The target is an FHA domain-containing protein from Cytophagales, and the sequence used here may be just one domain of it. The binder is a nanobody, numbered sequentially along its chain rather than by an antibody scheme.

Target sequence: MKIVTVGRSAENNIILFDDKVSGKHASLTLTNNDEYYVQDFNSTNGTYVNDHKISNEPFRLMPQDVVKVGQTIIPWQTYLSESFKPQDTFTIKQSAEEEN

Starting nanobody: QVQLQESGGGLVQPGGSLRLSCAASGLTSSIAAMGWFRQAPGKEREFVAMIFWSDGFTDYADSVKGRFTISRDNGKNTVYLQMDSLKPEDTAVYYCAAVSRSRGIVVDLNGFDSWGQGTQVTVSS

Computed backbone of the complex, before any changes:
């Protein structure tokens, strides 16, 4: 089971720099049965799946669903992939001379 | 390309105060947020505080809430970290960092893409 939190606050696994996003806005879940869910945490501007606002209950996602948080469409499939490993807290190791 | 320069570090006694400054130059119109991180010897770099450029939203690590205040200079690309009630565990090199806006607007944990050289803060009796 994998849980990825999304919001403006640095305590989220995914930090969105979007002024329409709440501090703790939503979560994404991959269950042990390979089911995908999104849950809105009563955000100010809501979470949308295929342009439809969801409630604060877990909403079942299909692989091609488009999830929008604030003004940002998120690549939620990437965040829930096995190769993606977000930090529980915001911690960065700086490489010498790294520039993206 | 954003260049960041920290200043204001130094030696201070427990309970004292210090103010760090970070001046940004270069492609500053692309800044979405700026923040402060710190690294103590033998530890990983950790988040301290950040401020959003558009609306001034701030967030803090739990260990500094109520003691540290991040702010920005209106009209200049400078952020400040006011550090009050300093403790020995606040001893670290403090780094300024910036997040650039990008098309598509999703910034994950690699979102801080510009870094300063760091300034030493030492809290010791």
């Amino acid at each position: 089971m994998k849980i990825v939190t999304v919001g403006r606050s640095a305590e989220n696994n995914i930090i969105l720099f979007d002024d329409k996003v709440s501090g703790k806005h939503a979560s994404l879940t991959l269950t042990n049965n390979d089911e995908y869910y999104v849950q809105d945490f009563n955000s100010t501007n809501g979470t949308y799946v295929n342009d439809h606002k969801i409630s604060n209950e877990p909403f079942r996602l299909m692989p091609q669903d488009v999830v929008k948080v604030g003004q940002t469409i998120i690549p939620w499939q990437t965040y829930l992939s096995e190769s993606f490993k977000p930090q529980d807290t915001f911690t960065i190791k700086q490489s010498a001379e790294e520039e993206n | 390309q954003v260049q960041l320069q920290e200043s204001g570090g130094g030696l201070v006694q427990p309970g004292g105060s210090l103010r760090l400054s970070c001046a940004a130059s270069g492609l500053t119109s692309s800044i979405a947020a700026m923040g402060w991180f710190r690294q103590a010897p033998g530890k990983e770099r950790e988040f301290v505080a950040m401020i959003f450029w558009s609306d001034g939203f701030t967030d803090y690590a739990d260990s500094v809430k109520g003691r540290f205040t991040i702010s920005r200079d209106n009209g200049k690309n400078t952020v400040y970290l006011q550090m009050d009630s300093l403790k020995p565990e606040d001893t670290a090199v403090y780094y300024c960092a910036a997040v650039s806006r990008s098309r598509g607007i999703v910034v994950d944990l690699n979102g801080f893409d510009s870094w300063g050289q760091g300034t030493q803060v030492t809290v010791s009796s």

At the outset, the nanobody covers the target's R8, S9 and A10 loop, the nearby F17, and a later stretch containing F90, I92 and Q94. Every structure and binding change here is a computational prediction, not a measurement. Each trial modifies the working design, the best one so far, and substitutions always refer to the binder.

## Trial 1: D55T/F57Y/L109V

In CDR2, D55 forms a salt bridge with the target's R8, and F57 rests against that arginine. CDR3's L109 grazes the target's F90 and I92. Which way does D55T/F57Y/L109V shift affinity?

Result: Downward, by prediction. No reliable bound arrangement emerges. Losing the charge that pairs with R8 may contribute, but the starting design stays either way.

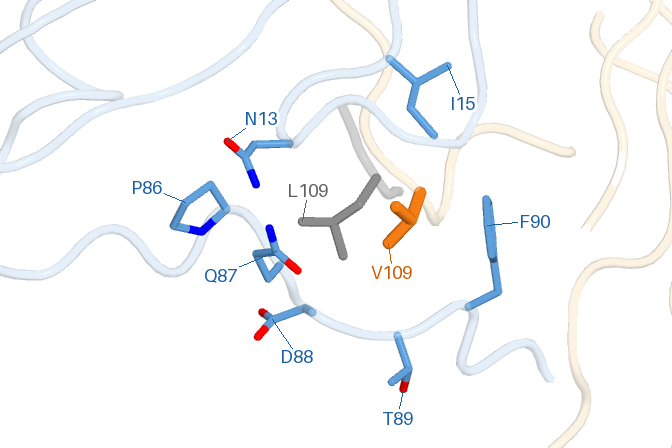
L109V near the target's I15, T89 and F90, with the old side chain gray, the new one orange and target residues blue. Only one of the repeated predictions is pictured each time, with dashes for its possible hydrogen bonds; only those that persist from model to model count as bonds in the text.

## Trial 2: S54I/D55N/F57Y

CDR2's S54 lightly touches the target's D19, while D55 and F57 engage R8. Does S54I/D55N/F57Y leave binding increased, decreased or unchanged?

Result: Decreased, in the model, with no dependable placement. Asparagine keeps aspartate's shape without its charge, and isoleucine may suit the acidic D19 poorly. The starting design stays.

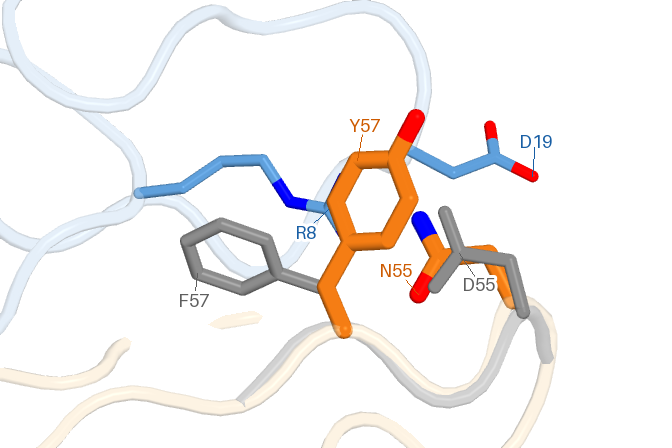
F57Y and D55N, overlaid on the earlier pose, with the target's R8 and D19.

## Trial 3: A33T/F57W/L109H

CDR1's A33 sits against the target's F17, F57 against R8, and L109 at the edge of F90 and I92. After A33T/F57W/L109H, how does binding compare?

Result: It is predicted to be better, and this becomes the working design. The pose shifts, with T33 still on F17 and H109 brushing T89. W57 covers the target's R8, S9 and G23, so its broader ring plausibly helps, though the effects cannot be separated.

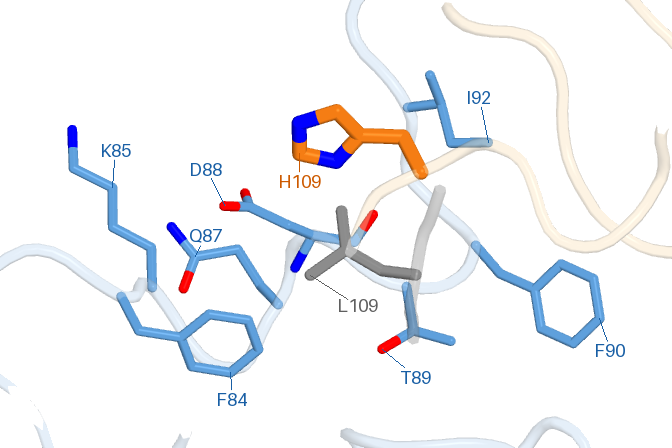
L109H near the target's T89, F90 and I92.

## Trial 4: V99H/V106G/V107T

In CDR3, V99 rests on the target's F17, V106 skims it, and V107 has no lasting contact. Does V99H/V106G/V107T reduce affinity?

Result: No, predicted affinity rises, and all three are carried forward. H99 stays on F17, T107 remains unengaged, and G106 makes a backbone-to-backbone hydrogen bond with the target's I15. Glycine's flexibility may let the loop approach that strand.

As the pose shifts, the binder's F47 gains contact with the target's E11. The binder's D59 moves near that like charge, losing its packing against S9 and its hydrogen bond to A10's backbone.

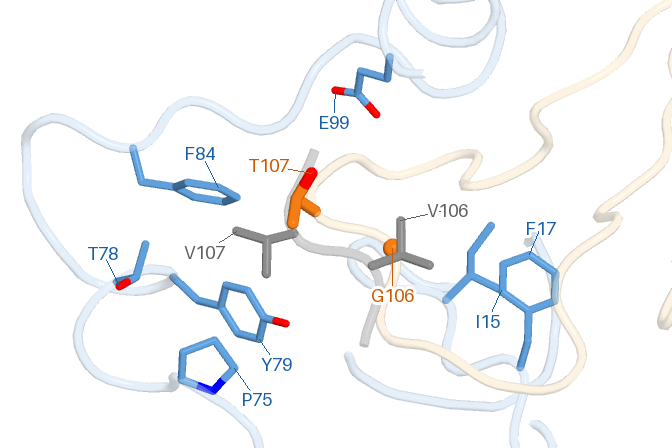
V107T and V106G near the target's I15, F17, P75 and Y79.

## Trial 5: A32D

CDR1's A32 makes no consistent contact with the target. Is A32D an improvement?

Result: Yes, a predicted improvement, and it joins the working design. D32 only brushes the target's F17. The pose adjusts, and the binder's R45 gains packing against I92 while its N110 loses it. These contacts do not clearly explain the gain, which may be indirect.

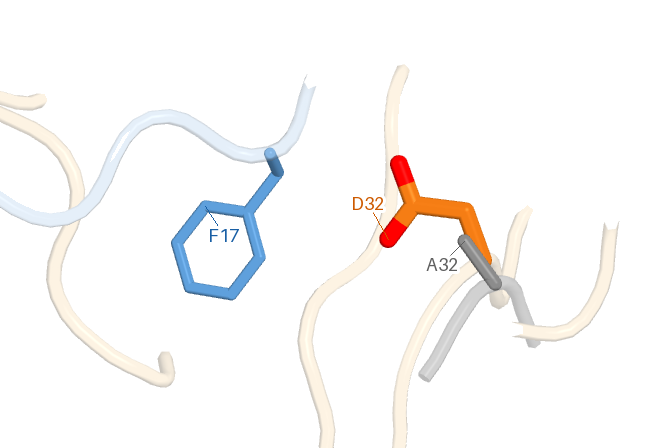
A32D beside the target's F17.

## Trial 6: S54Y/F112H/D113E

S54 now hydrogen-bonds to the target's D19. In CDR3, F112 lies against I15 and F17, and D113 grazes K93. At a best estimate, does S54Y/F112H/D113E strengthen, weaken or preserve binding?

Result: It weakens it greatly, by this estimate, leaving no credible pose. Tyrosine may be too bulky beside D19, and histidine too polar for the I15 and F17 patch. The working design stands.

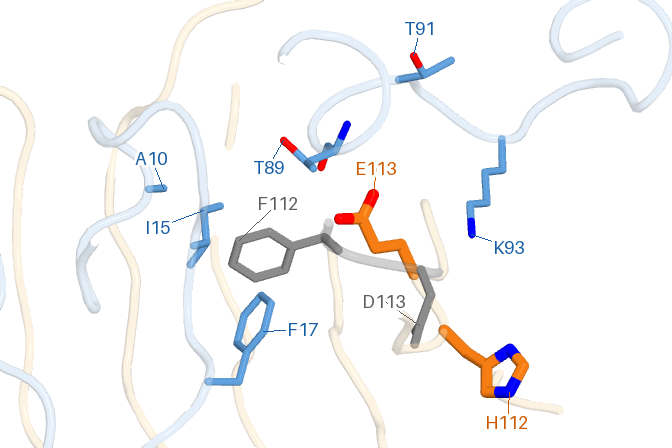
F112H and D113E, overlaid on the earlier pose, with the target's I15, F17 and K93.

## Trial 7: D55E

D55 pairs with the target's R8 while lying near the like-charged D19. In which direction does D55E move affinity?

Result: Sharply downward, by prediction, so aspartate stays. E55 keeps both the salt bridge and the acidic neighbor, but the binder's F112 loses contact with I15. The extra methylene may disturb how the nanobody sits, though the contacts hardly explain so large a drop.

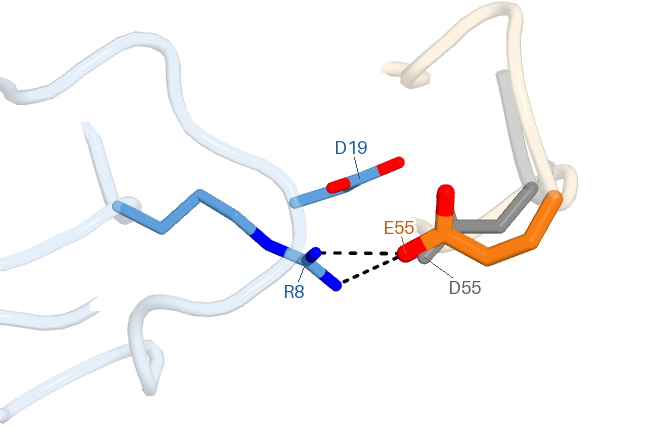
D55E with the target's R8 and D19.

## Trial 8: R103G/D108V/G111A

CDR3's R103 and D108 have no stable target contacts, and G111 skims the target's F17 and T89. Is binding increased, decreased or unchanged by R103G/D108V/G111A?

Result: Decreased, in the model, and the variant is set aside. In a shifted pose, G103 brushes F17, V108 meets F90, and A111 meets I15 and F17. The binder's G104 forms a backbone hydrogen bond with F17, and its I105 reaches L16 and T72. However, F112 leaves I15, so the new contacts may come at the expense of a better fit.

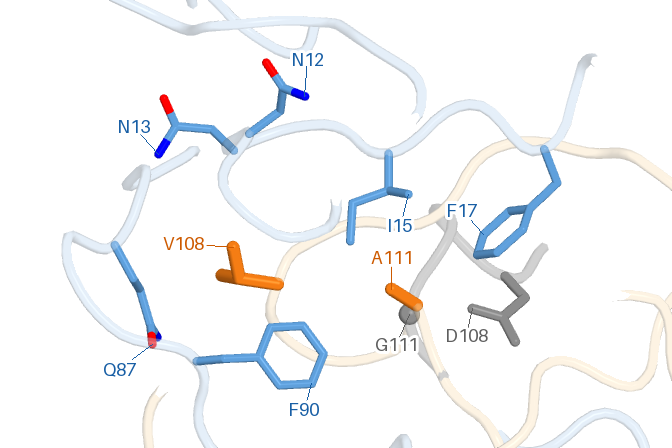
D108V and G111A near the target's I15, F17 and F90, with the old binder overlaid on the new pose.

## Trial 9: W57Y/N110Y/D113M

W57 spans the target's R8, S9 and G23, while CDR3's N110 and D113 lightly touch T89 and K93, respectively. How does W57Y/N110Y/D113M compare with the working design?

Result: It is predicted to bind far worse and is dropped. The nanobody adopts a different pose, with Y110 grazing E99 and M113 contacting F17 and Q94, including a backbone hydrogen bond to Q94. Y57 retains only R8, and that narrower coverage may be part of the cost.

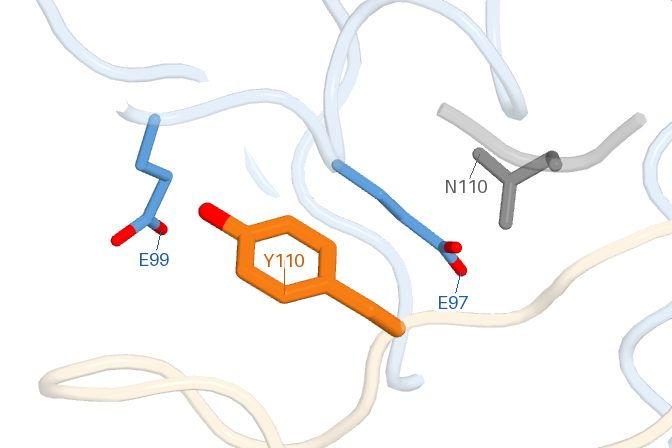
N110Y near the target's E97 and E99, with the old binder overlaid on the new pose.

## Trial 10: D55Y/H109T/G111T

D55 bridges to the target's R8, H109 now nestles against P75 and Y79, and G111 skims F17 and T89. Does D55Y/H109T/G111T lower affinity?

Result: Yes, predicted affinity falls steeply, and no trustworthy complex forms. Removing both the charge facing R8 and the ring facing P75 and Y79 plausibly weakens separate anchors. None is kept.

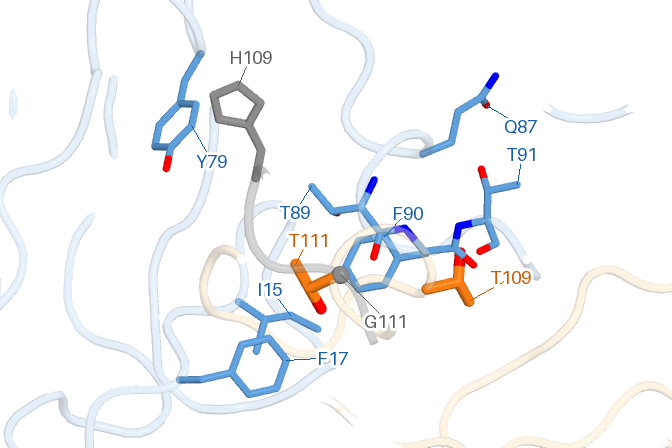
H109T and G111T, overlaid on the earlier pose, with the target's F17, Y79 and T89.

## Trial 11: T33F/W57S/H99K

T33 and H99 both contact the target's F17, and W57 covers R8, S9 and G23. Does T33F/W57S/H99K improve binding?

Result: No, it is a large predicted regression, with no reliable placement. Serine cannot supply tryptophan's broad surface, while phenylalanine and lysine may crowd F17. The working design is unchanged.

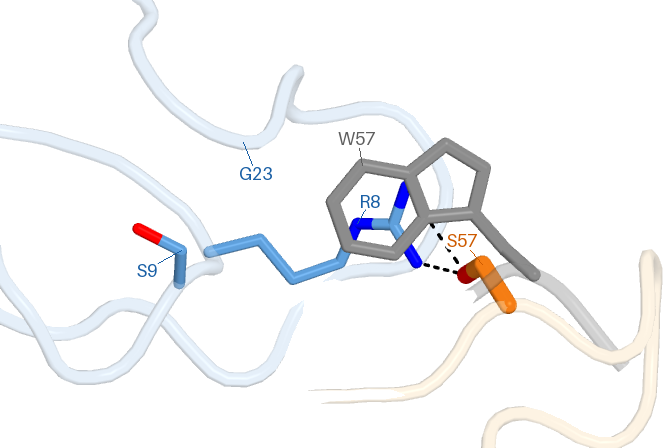
W57S with the target's R8, S9 and G23.

## Trial 12: S54H/F112I/D113E

S54 hydrogen-bonds to the target's D19, F112 contacts I15 and F17, and D113 brushes K93. Would you expect S54H/F112I/D113E to strengthen, weaken or preserve binding?

Result: It is expected to weaken it greatly, and the docking is uncertain, so it is discarded. Isoleucine is hydrophobic but lacks a flat ring, which may matter against F17. As in trial 6, changes at 54 and 113 could also be responsible.

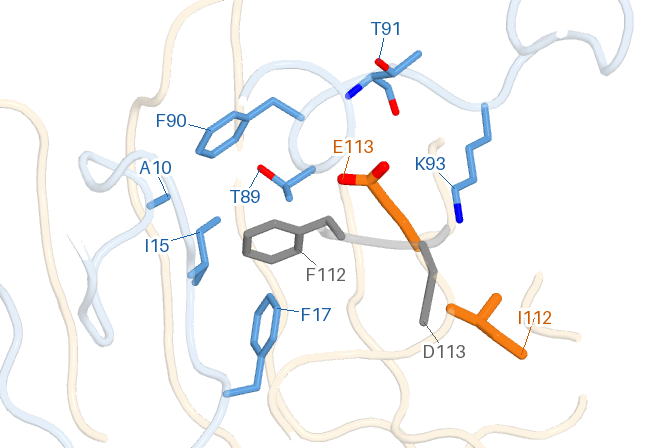
F112I and D113E, overlaid on the earlier pose, with the target's I15, F17 and K93.

## Trial 13: F52E/S54R/N110L

CDR2's F52 lies against the target's R8, F17, D18 and D19. S54 bonds to D19, and N110 grazes T89. Which way does F52E/S54R/N110L push affinity?

Result: Far downward, by prediction, with no convincing pose. Glutamate replaces a well-surrounded ring with a negative charge near the target's aspartates, a likely liability. The variant is dropped.

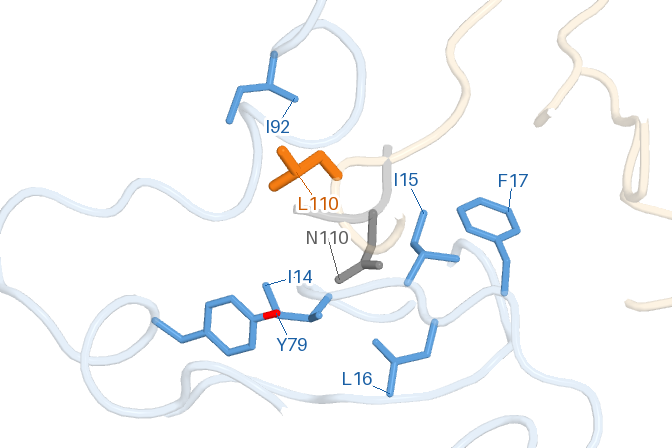
N110L with the target's I15, F17, Y79 and I92.

## Trial 14: G111A

G111 makes only glancing contact with the target's F17 and T89. Does G111A leave binding increased, decreased or unchanged?

Result: About unchanged, in the model, so glycine stays. The added methyl group meets F90 without an evident benefit. This suggests that trial 8's loss involves its other substitutions, alone or combined with this one.

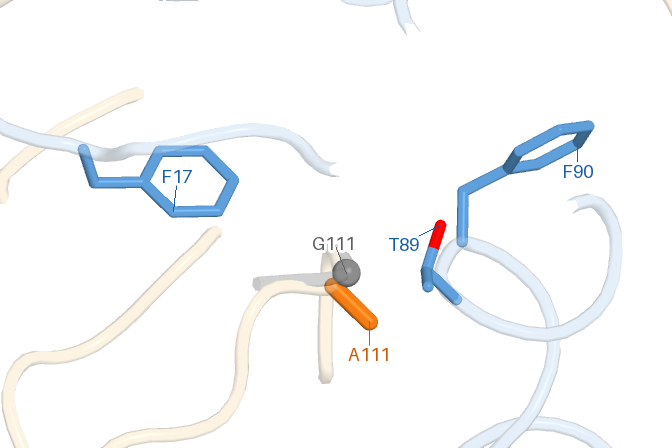
G111A with the target's F17, T89 and F90.

## Trial 15: W57Y/H99V/H109L

W57 covers the target's R8, S9 and G23, H99 contacts F17, and H109 meets P75 and Y79. Following W57Y/H99V/H109L, how does the binder compare?

Result: It is predicted to bind far worse and is not kept. Y57 touches only R8, V99 stays on F17, and L109 lies against T89, F90 and I92 instead.

In the shifted pose, the binder's D32 settles against F17, and its R45 and F47 form backbone hydrogen bonds with I92 and F90. Lost are the R45–I92 and F47–E11 packing and the S54–D19 hydrogen bond. The rings at 57, 99 and 109 may together support a better arrangement.

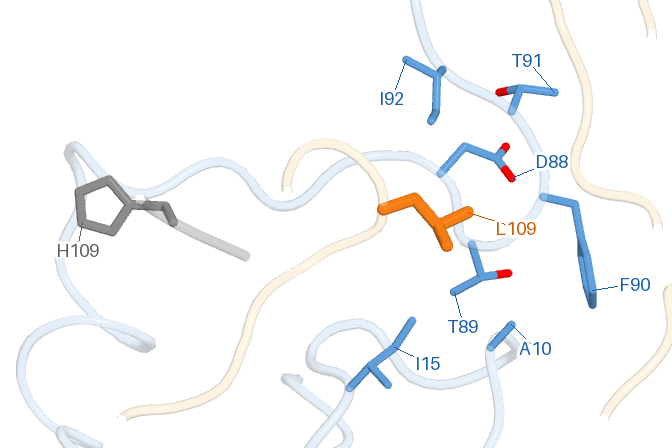
H109L near the target's T89, F90 and I92, with the old binder overlaid on the new pose.

## Trial 16: F52L/D55E/W57H

F52, D55 and W57 all engage the target's R8, with F52 also reaching F17, D18 and D19. Does F52L/D55E/W57H reduce affinity?

Result: Yes, predicted affinity drops heavily, and no pose is dependable. D55E is already costly alone, and smaller side chains at 52 and 57 probably cover less of the site. The working design stands.

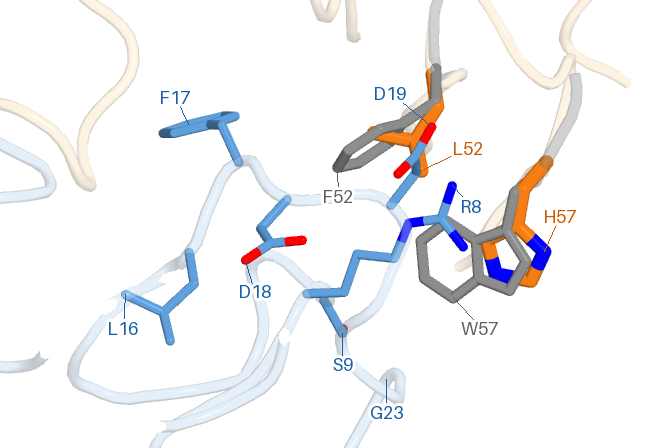
F52L and W57H, overlaid on the earlier pose, with the target's R8, S9 and F17.

## Trial 17: D59S/H109S/N110L

CDR2's D59 hydrogen-bonds to the target's S9, close to the like-charged E11. H109 contacts P75 and Y79, and N110 brushes T89. Is D59S/H109S/N110L an improvement?

Result: No, it is a large predicted regression and is set aside. L110 settles against T89, but S59 only grazes S9 and S109 has no steady partner. The pose shifts, and the binder's F47, M50 and F112 lose E11, A10 and I15, respectively. Any relief of charge repulsion appears outweighed by lost contacts.

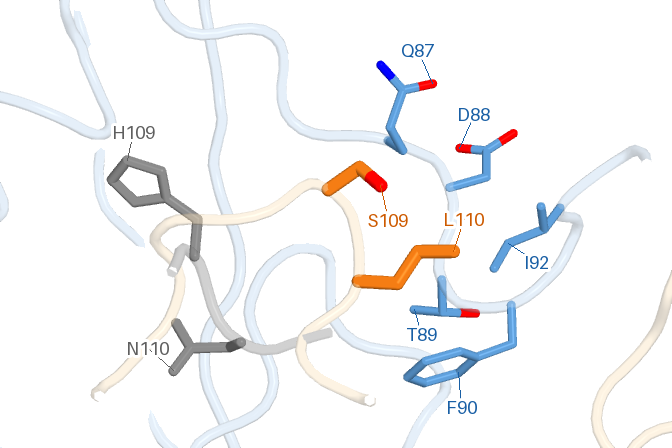
H109S and N110L near the target's T89, F90 and I92, with the old binder overlaid on the new pose.

## Trial 18: D32S/F52Y/N110S

D32 grazes the target's F17, F52 contacts R8, F17, D18 and D19, and N110 skims T89. What is your best estimate for D32S/F52Y/N110S: stronger, weaker or preserved binding?

Result: Weaker, by this estimate, so none is kept. S32 still grazes F17, and S110 rests on T89. Y52 hydrogen-bonds to the backbone of R8 and L16 and stays against R8 and F17, but leaves D18 and D19. The pose shifts, and the binder's R45 and W115 lose I92, which may outweigh the new bonds.

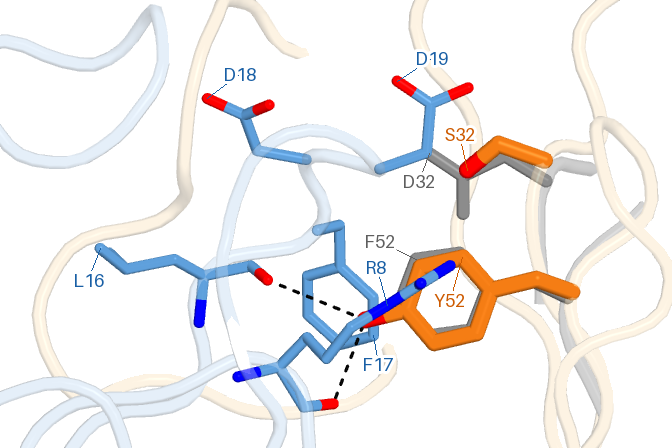
F52Y and D32S with the target's R8, L16 and F17.

## Trial 19: D32L/H99Y/F112L

D32 brushes the target's F17, H99 rests against it, and F112 contacts both it and I15. Where does D32L/H99Y/F112L take affinity?

Result: Steeply downward, by prediction, with no reliable complex, so it is dropped. Changing several neighbors of F17 at once may spoil the fit around its ring.

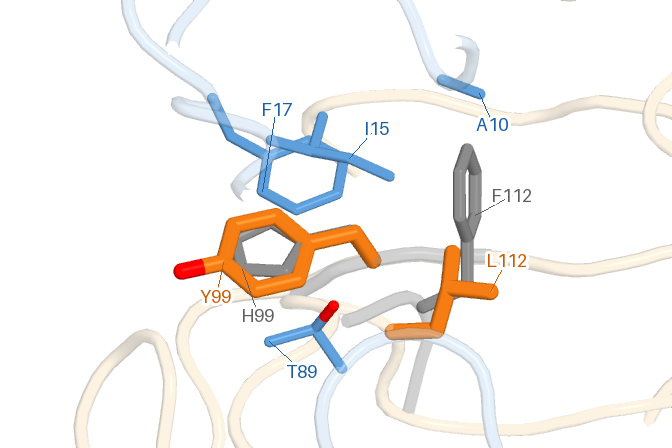
F112L and H99Y, overlaid on the earlier pose, with the target's I15 and F17.

## What this target wants

The best design overall comes from trial 5 and carries A32D/A33T/F57W/V99H/V106G/V107T/L109H. It is predicted to bind far better than the start, and its interface is modelled with confidence.

Final nanobody: QVQLQESGGGLVQPGGSLRLSCAASGLTSSIDTMGWFRQAPGKEREFVAMIFWSDGWTDYADSVKGRFTISRDNGKNTVYLQMDSLKPEDTAVYYCAAHSRSRGIGTDHNGFDSWGQGTQVTVSS

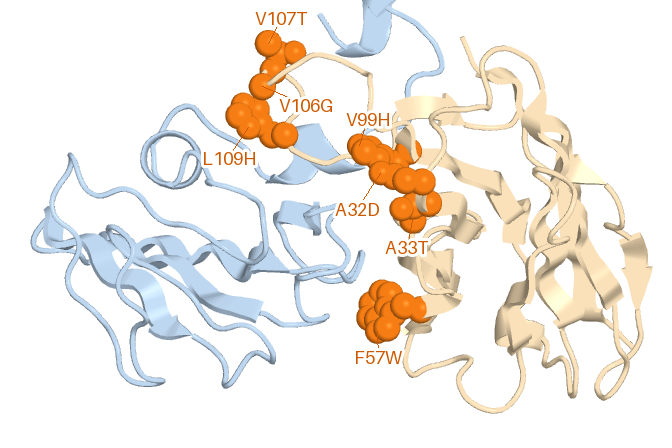
The whole final complex, with the target pale blue, the binder pale orange and side chains that differ from the start as orange spheres.

Around the target's R8, the predictions favor phenylalanine at binder position 52, tryptophan's broad ring at 57 and aspartate at 55, where even glutamate is costly. Small polar side chains at 54 and 59 supply hydrogen bonds to the target's D19 and S9.

The target's F17 is the other focus, surrounded by the binder's T33, F52, H99 and F112, with F112 also reaching I15. The favored CDR3 has glycine at 106 and histidine at 109, the latter against the target's P75 and Y79. Aspartate at 32 helps despite little direct contact. The binder's F37, F47 and M50 cover the target's A10, while R45 and W115 hold I92.

The predictions argue against changing D55, shrinking the rings at 52, 57, 109 or 112, adding bulk at 54, and gaining new contacts at the expense of those with I15 or I92. Apart from D55E, those warnings rest on combined substitutions, so they are less certain for any single position.